# Shaping a helical minibinder against a cold-shock domain

The starting design was a 76-residue minibinder that laid two helices across the exposed strands of its target, a cold-shock domain (CSD)-containing protein.

The target sequence: MEGSVKFFNRKKGFGFIHGEDGQDYFVHFSALPRGVFLRDNDKVSFESAQGERGLKAENVQLVAKASDLGLAPQRSPRGSEGQATEESQGDSQEPQEQQEEY

The starting binder: SRARRERIRTLQRFLRIAKRRINAVIREIRRARRSRSRGRARRVRELSQELIDLIEFYGELQRELRRTIRAYIAEQ

Modelled complex:
Amino acid sequence: MEGSVKFFNRKKGFGFIHGEDGQDYFVHFSALPRGVFLRDNDKVSFESAQGERGLKAENVQLVAKASDLGLAPQRSPRGSEGQATEESQGDSQEPQEQQEEY
Amino acid sequence: SRARRERIRTLQRFLRIAKRRINAVIREIRRARRSRSRGRARRVRELSQELIDLIEFYGELQRELRRTIRAYIAEQ
Repeated sequence: MEGSVKFFNRKKGFGFIHGEDGQDYFVHFSALPRGVFLRDNDKVSFESAQGERGLKAENVQLVAKASDLGLAPQRSPRGSEGQATEESQGDSQEPQEQQEEY
Repeated sequence: SRARRERIRTLQRFLRIAKRRINAVIREIRRARRSRSRGRARRVRELSQELIDLIEFYGELQRELRRTIRAYIAEQ
């Protein structure tokens, strides 16, 4: 299964992958090939696994760097489409607020 | 902006996932402490280090969420 990296902290070795199935997967650096680092919007292939701790990605392979693809080199440009598909429950966006004051 | 609102929602989902994993590791530590198997002490130590790392990761997600909320509020 393929997905996009959404957040990866290289110092701690944790992050998330948004899968093509619309679900979020936890990723630990031990699931990556040695010396591989992930960046936001990198395209990866991975195996989904369900453990006692929840969904995780295993056997993660870098398919393409976001910078090399031109598919979605920035998170924001695909935001309207990605925003609409990212909700976990309820699926619809929050009602739009005109103002966001405290 | 919609992009920042979506990022806020995304970070909130990630925090929930990280919290569930923290709670699961805590349960694993409790189970390991009651075990009579060989290697109990090493298993508890390994799980405890994972817990520390997860808690620190959770804190980083919280800080990122706060930054994103501030940026969202600052937009006109």

At the center, binder F14, I17, L54, F57 and L61 covered an aromatic patch formed by target F7, F14, F16 and F26. Both chains had an F14, so we will keep the two apart. Around the edge lay salt bridges: binder R13 to target D24, binder E28 and E50 to target R53, binder R31 to target E52, and binder E56 to target K12.

All the structures and binding outcomes here were computed by a model, and none was measured. Every substitution was made in the binder, on the best design so far.

## 1. R13Y

For the R13Y variant, predicted affinity declined sharply. In the first helix, binder R13 had formed a salt bridge with target D24. Tyrosine still rested against that aspartate but offered no positive charge, and the binder shifted. The lost charge pairing was a plausible cause.

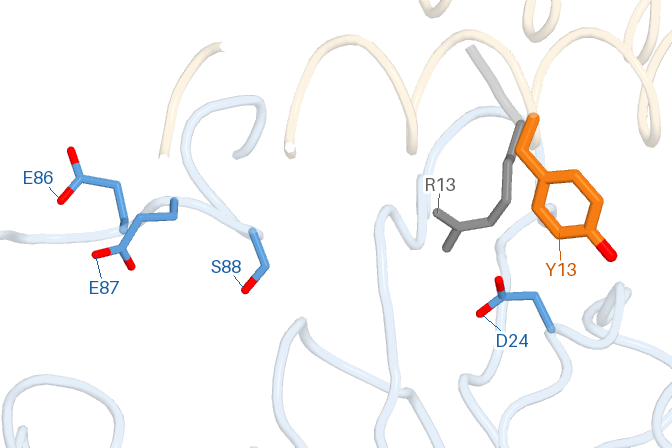
R13Y, with the old side chain in gray, the new one in orange, and target D24, E86, E87 and S88 in blue. Dashes in these pictures mark polar contacts in a single prediction; the text goes by what most predictions agree on, which may be fewer bonds.

## 2. E6F/F57K

The E6F/F57K variant's expected affinity sank far below that of the best design so far. Binder E6 had lacked a steady contact, whereas F57, in the second helix, had touched target N9 and all four phenylalanines of the patch. No reliable bound arrangement emerged. Burying a charged lysine there was the likelier problem, though the substitutions were not tested separately.

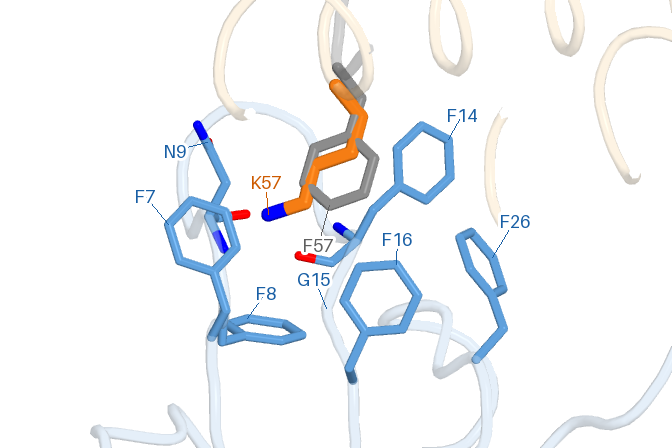
F57K overlaid on the earlier pose, among target residues including F7, N9, F14, F16 and F26.

## 3. E6L/Y72R

Against the best design so far, E6L/Y72R tied on predicted affinity. Neither position, one in each helix, held a steady contact before or after, which may explain the tolerance despite a shift in pose.

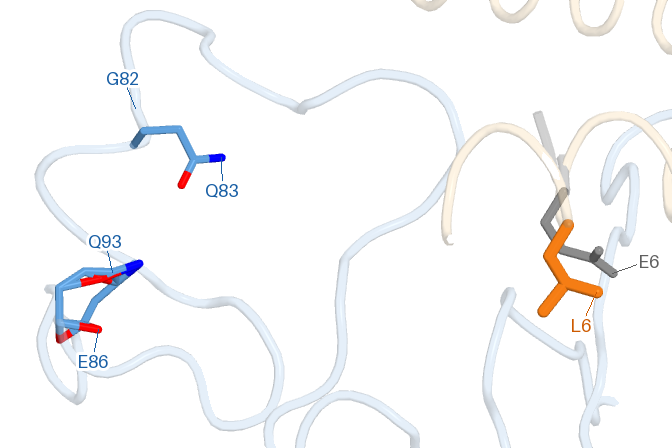
E6L with target G82, Q83, E86 and Q93.

## 4. E28K

Relative to the best design so far, E28K weakened the modelled association. Binder E28, in the first helix, had bridged to target R53 while lying near the negative target E52. Lysine replaced that bridge with two neighboring positive charges, and binder V25 lost contact with the arginine too. Repulsion from R53 seemed to outweigh any relief near E52.

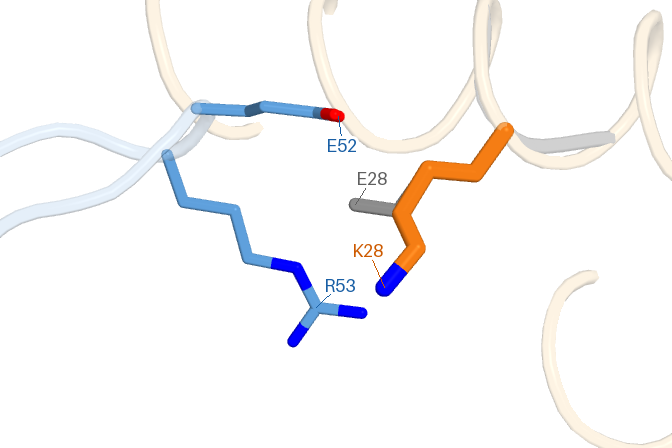
E28K beside target E52 and R53, with the old binder overlaid on the new pose.

## 5. F57L/E60W

With F57L/E60W, the binder's predicted hold became looser. The smaller L57 still touched target F14, F16 and F26 but no longer reached F7 or N9. Binder W60 met target F7, giving up the glutamate's hydrogen bond to target N9 and its contact with K12. Either substitution could have been responsible.

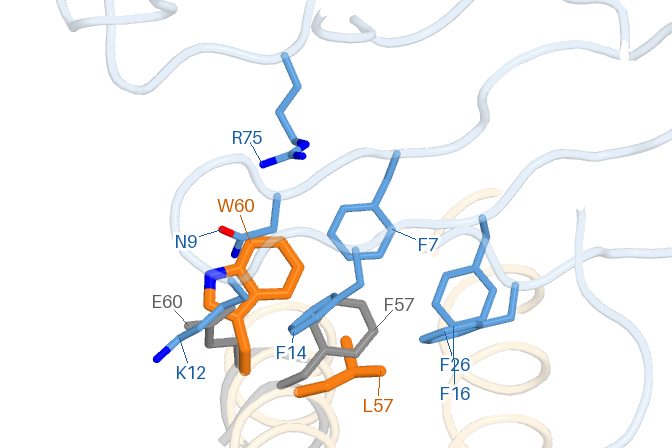
F57L/E60W with target residues including F7, N9, K12, F14, F16 and F26.

## 6. R13M/R27V

For R13M/R27V, computed affinity fell steeply, and the binder could not be placed with confidence. Both substitutions removed positive charge from the first helix. Binder R27 had only grazed target E52, so suspicion fell mainly on losing the bridge from binder R13 to target D24.

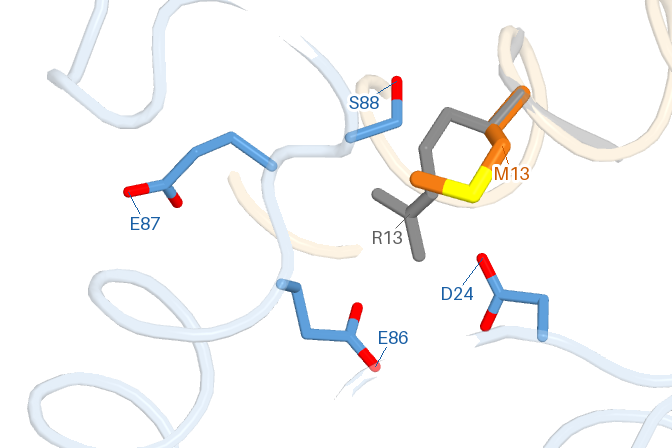
R13M overlaid on the earlier pose, with target D24, E86, E87 and S88.

## 7. E28H

The E28H variant's expected affinity stayed about level with the best design so far. The salt bridge to target R53 disappeared, but histidine lay against both target E52 and R53 and hydrogen-bonded to each. Its ring can both donate and accept hydrogen bonds, perhaps why it compensated where lysine had not.

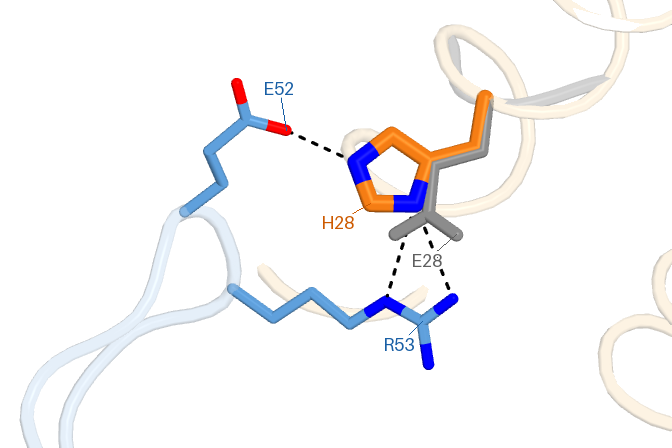
E28H beside target E52 and R53, with the old binder overlaid on the new pose.

## 8. F14H

F14H drew even with the best design so far on predicted affinity. Binder F14, in the first helix, had touched target K6, F7, F16 and D24. Histidine retained only F16 and D24, yet a smaller aromatic ring was apparently enough.

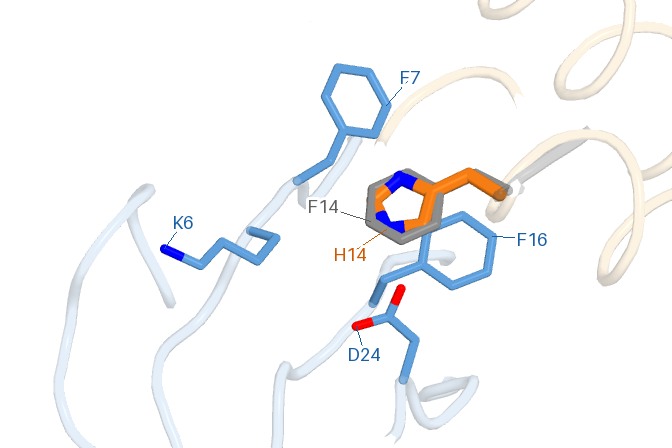
F14H with target K6, F7, F16 and D24.

## 9. L47Q/L61M

L47Q/L61M, both in the second helix, left the modelled association essentially unaltered. Binder L47 had merely brushed target R53, so glutamine had little contact to lose. Binder M61, hydrophobic like leucine, preserved the packing against target F7 and F16. The starting design remained the best so far.

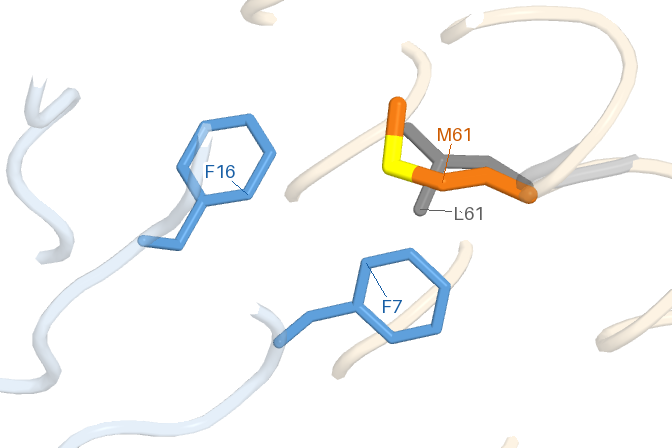
L61M beside target F7 and F16, with the old binder overlaid on the new pose.

## 10. A18M

With A18M, the predicted hold became tighter. This first-helix alanine had made no steady contact, while methionine reached target F16 and F26. The binder shifted, parting its F57 from target F26 and its L61 from target F16, but the longer hydrophobic side chain seemed to more than compensate by filling space over the rings. A18M was carried forward.

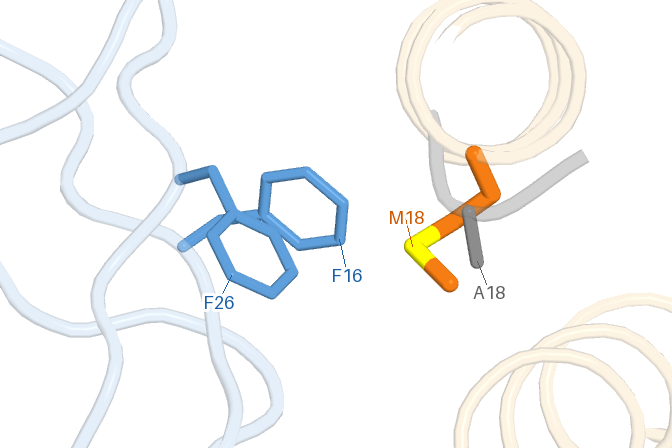
A18M with target F16 and F26.

## 11. R34A

For R34A, made on the A18M design, predicted affinity held steady. The pose moved, but neither arginine nor alanine at this first-helix position engaged the target consistently, suggesting that the charge was dispensable.

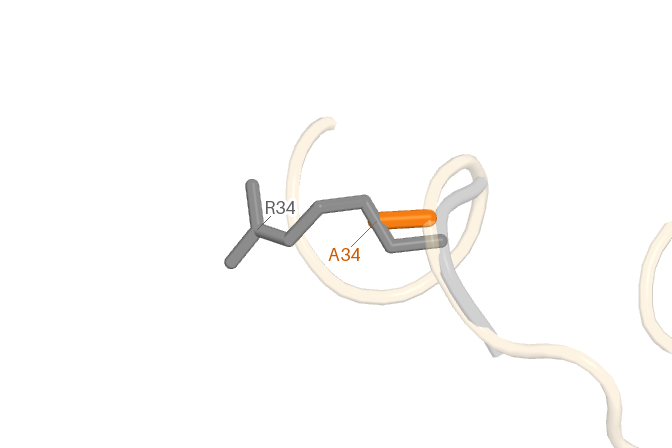
R34A, with the old binder overlaid on the new pose and no target residue near enough to draw.

## 12. R13L

The R13L variant's expected affinity dropped below that of the best design so far. Leucine scarcely reached target D24 and could not replace the salt bridge. Together with the tyrosine and methionine designs, this pointed to a preference for positive charge here.

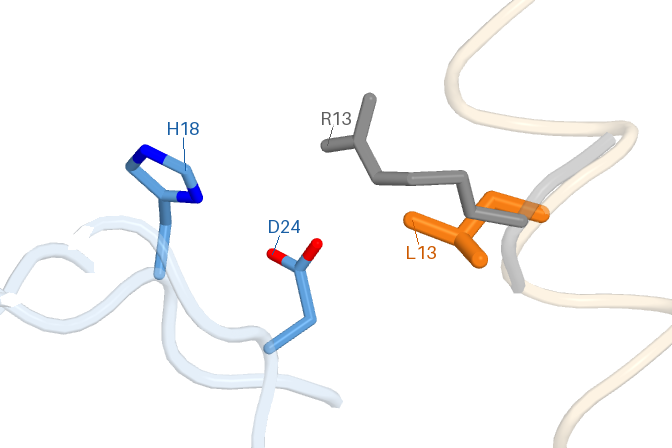
R13L with target H18 and D24.

## 13. R21M/L61I

Against the best design so far, R21M/L61I won on predicted affinity. In the first helix, M21 kept the arginine's packing against target F26 and R53, losing a hydrogen bond to the R53 backbone but also removing a positive charge from beside that residue. Binder I61 touched target F7, as leucine had. Relief of repulsion was a reasonable explanation, although neither substitution was isolated. Both were carried forward.

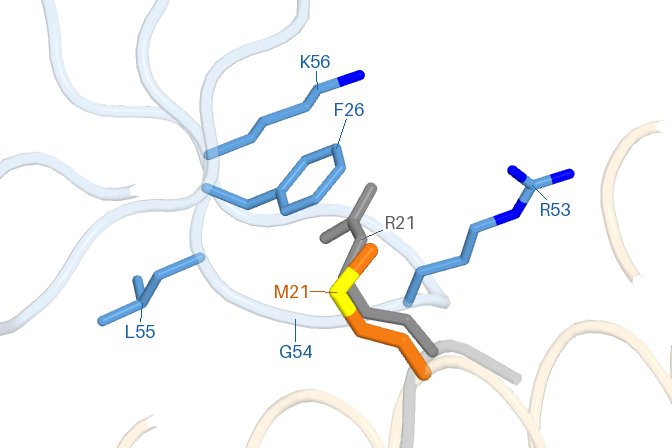
R21M with target F26, R53, G54, L55 and K56.

## 14. E28S/I61T

E28S/I61T greatly weakened the modelled association relative to the best design so far, leaving no dependable pose. Serine removed the charge that had paired with target R53, while threonine put a polar group where isoleucine had met target F7. Either or both could have mattered.

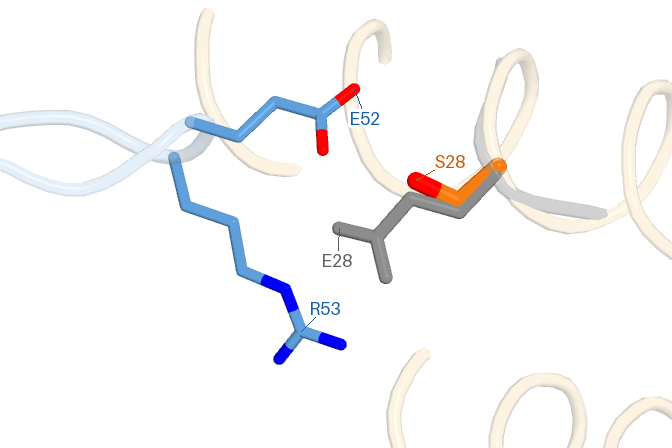
E28S overlaid on the earlier pose, beside target E52 and R53.

## 15. F14S

With F14S, the predicted hold became much looser. Serine kept contact with target F16 but lost K6, F7 and D24, and as the pose moved, binder F57 and E60 came away from target F7. Since histidine had been tolerated in an earlier design, ring-sized bulk appeared to matter here.

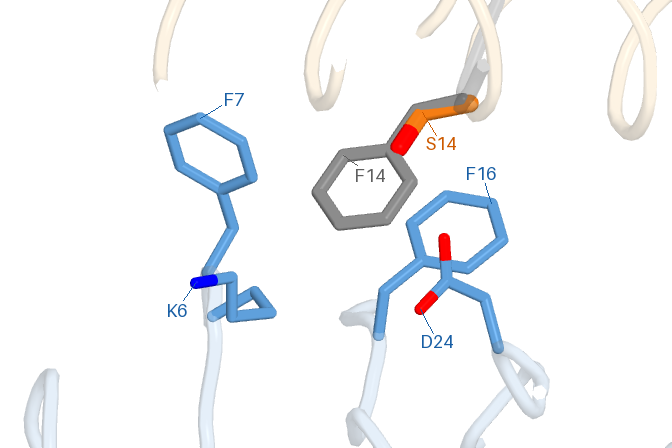
F14S with target K6, F7, F16 and D24.

## 16. L54Y

For L54Y, computed affinity improved. In the second helix, binder L54 had by now touched only target F26. Tyrosine lay against target F14 as well and hydrogen-bonded to target R53. An aromatic ring with a polar tip seemed well suited to this border between the patch and a charged loop. L54Y was carried forward.

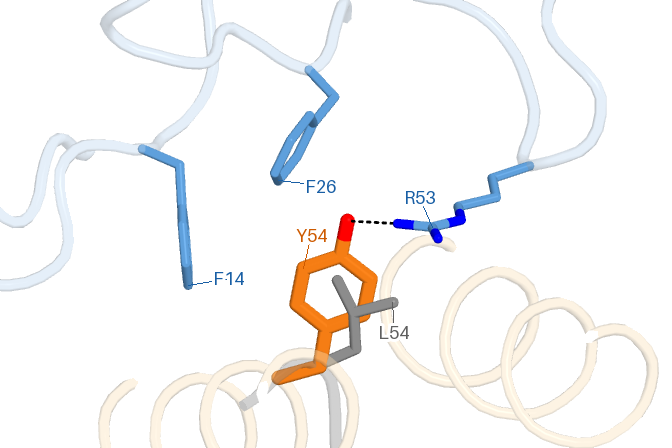
L54Y with target F14, F26 and R53.

## 17. L11M/E28Y

The L11M/E28Y variant's expected affinity fell far beneath that of the best design so far, and its placement was uncertain. In the first helix, L11 had rested on target F7, and E28 had bridged to target R53. A bulky, uncharged tyrosine may have fitted that loop poorly, but methionine's share remained unknown.

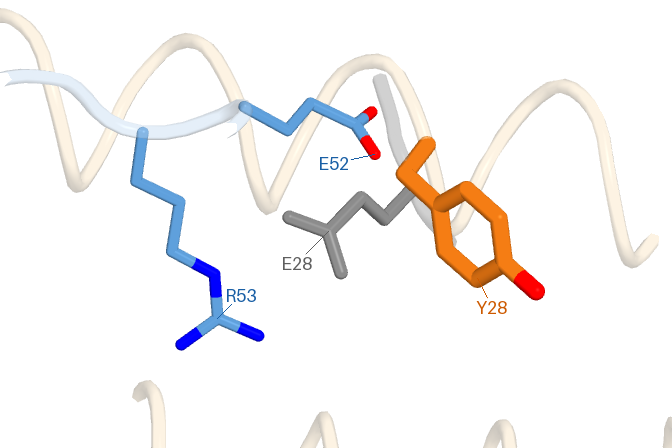
E28Y overlaid on the earlier pose, beside target E52 and R53.

## 18. R31Q

R31Q tied with the best design so far on predicted affinity. This first-helix arginine had formed a salt bridge with target E52, and glutamine made no lasting contact. The bridge apparently added little, as is common for ion pairs exposed to water.

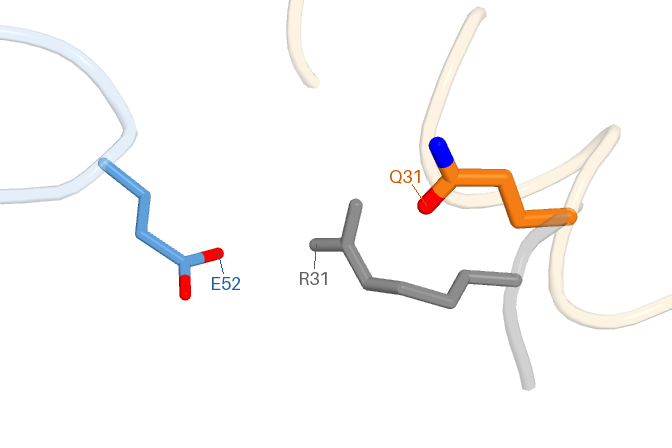
R31Q with target E52.

## 19. D53G

Relative to the best design so far, D53G weakened the modelled association. Binder D53 had bridged to target K12 and leaned against target F14, whereas glycine hardly reached either. Glycine's flexibility may also have destabilized the second helix.

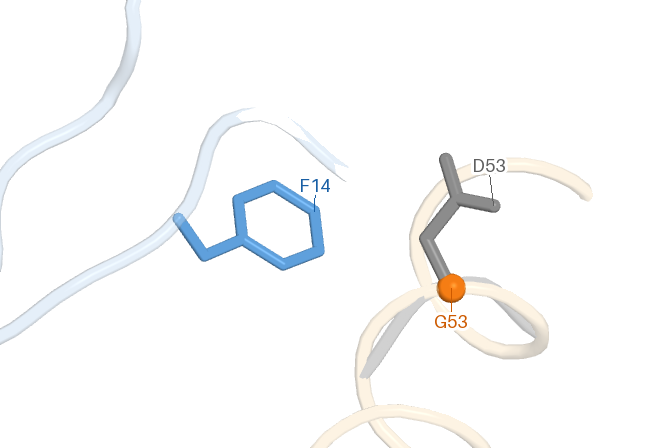
D53G beside target F14, with the old binder overlaid on the new pose.

## What the predictions favored

The overall best was design 16, carrying A18M/R21M/L54Y/L61I. Its predicted binding was far better than the starting design's, and its interface was modelled with confidence.

Its sequence: SRARRERIRTLQRFLRIMKRMINAVIREIRRARRSRSRGRARRVRELSQELIDYIEFYGEIQRELRRTIRAYIAEQ

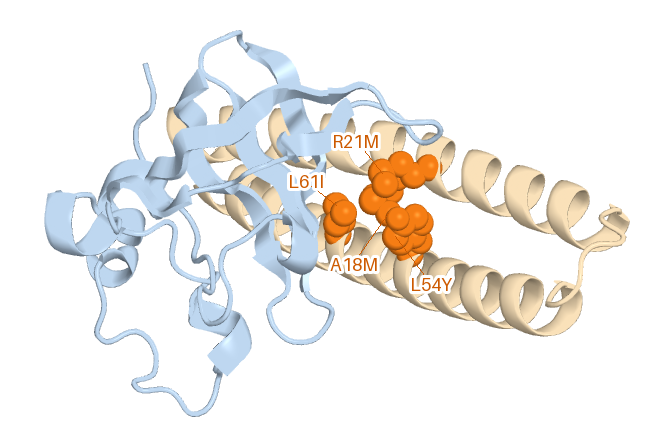
The final complex, with the target in pale blue, the binder in pale orange, and the A18M/R21M/L54Y/L61I side chains as orange spheres.

The predictions favored broad hydrophobic coverage of target F7, F14, F16 and F26. On the binder, that meant an aromatic ring at 14, methionine at 18, phenylalanine at 57, and a tyrosine at 54 that also hydrogen-bonded to target R53. Methionine at 21 and isoleucine at 61 were favored as a pair.

Around that center, they favored specific polar partners: binder arginine at 13 for target D24, aspartate at 53 for target K12, and glutamate or histidine at 28 for target R53. Binder positions 31 and 34 tolerated losing their charge.

The changes to avoid, by these predictions, were an uncharged residue opposite target D24, lysine beside target R53, and very small side chains at binder 14 or 53. Less certainly, because they came in paired substitutions, the same went for lysine or leucine at binder 57, serine or tyrosine at 28, and threonine at 61.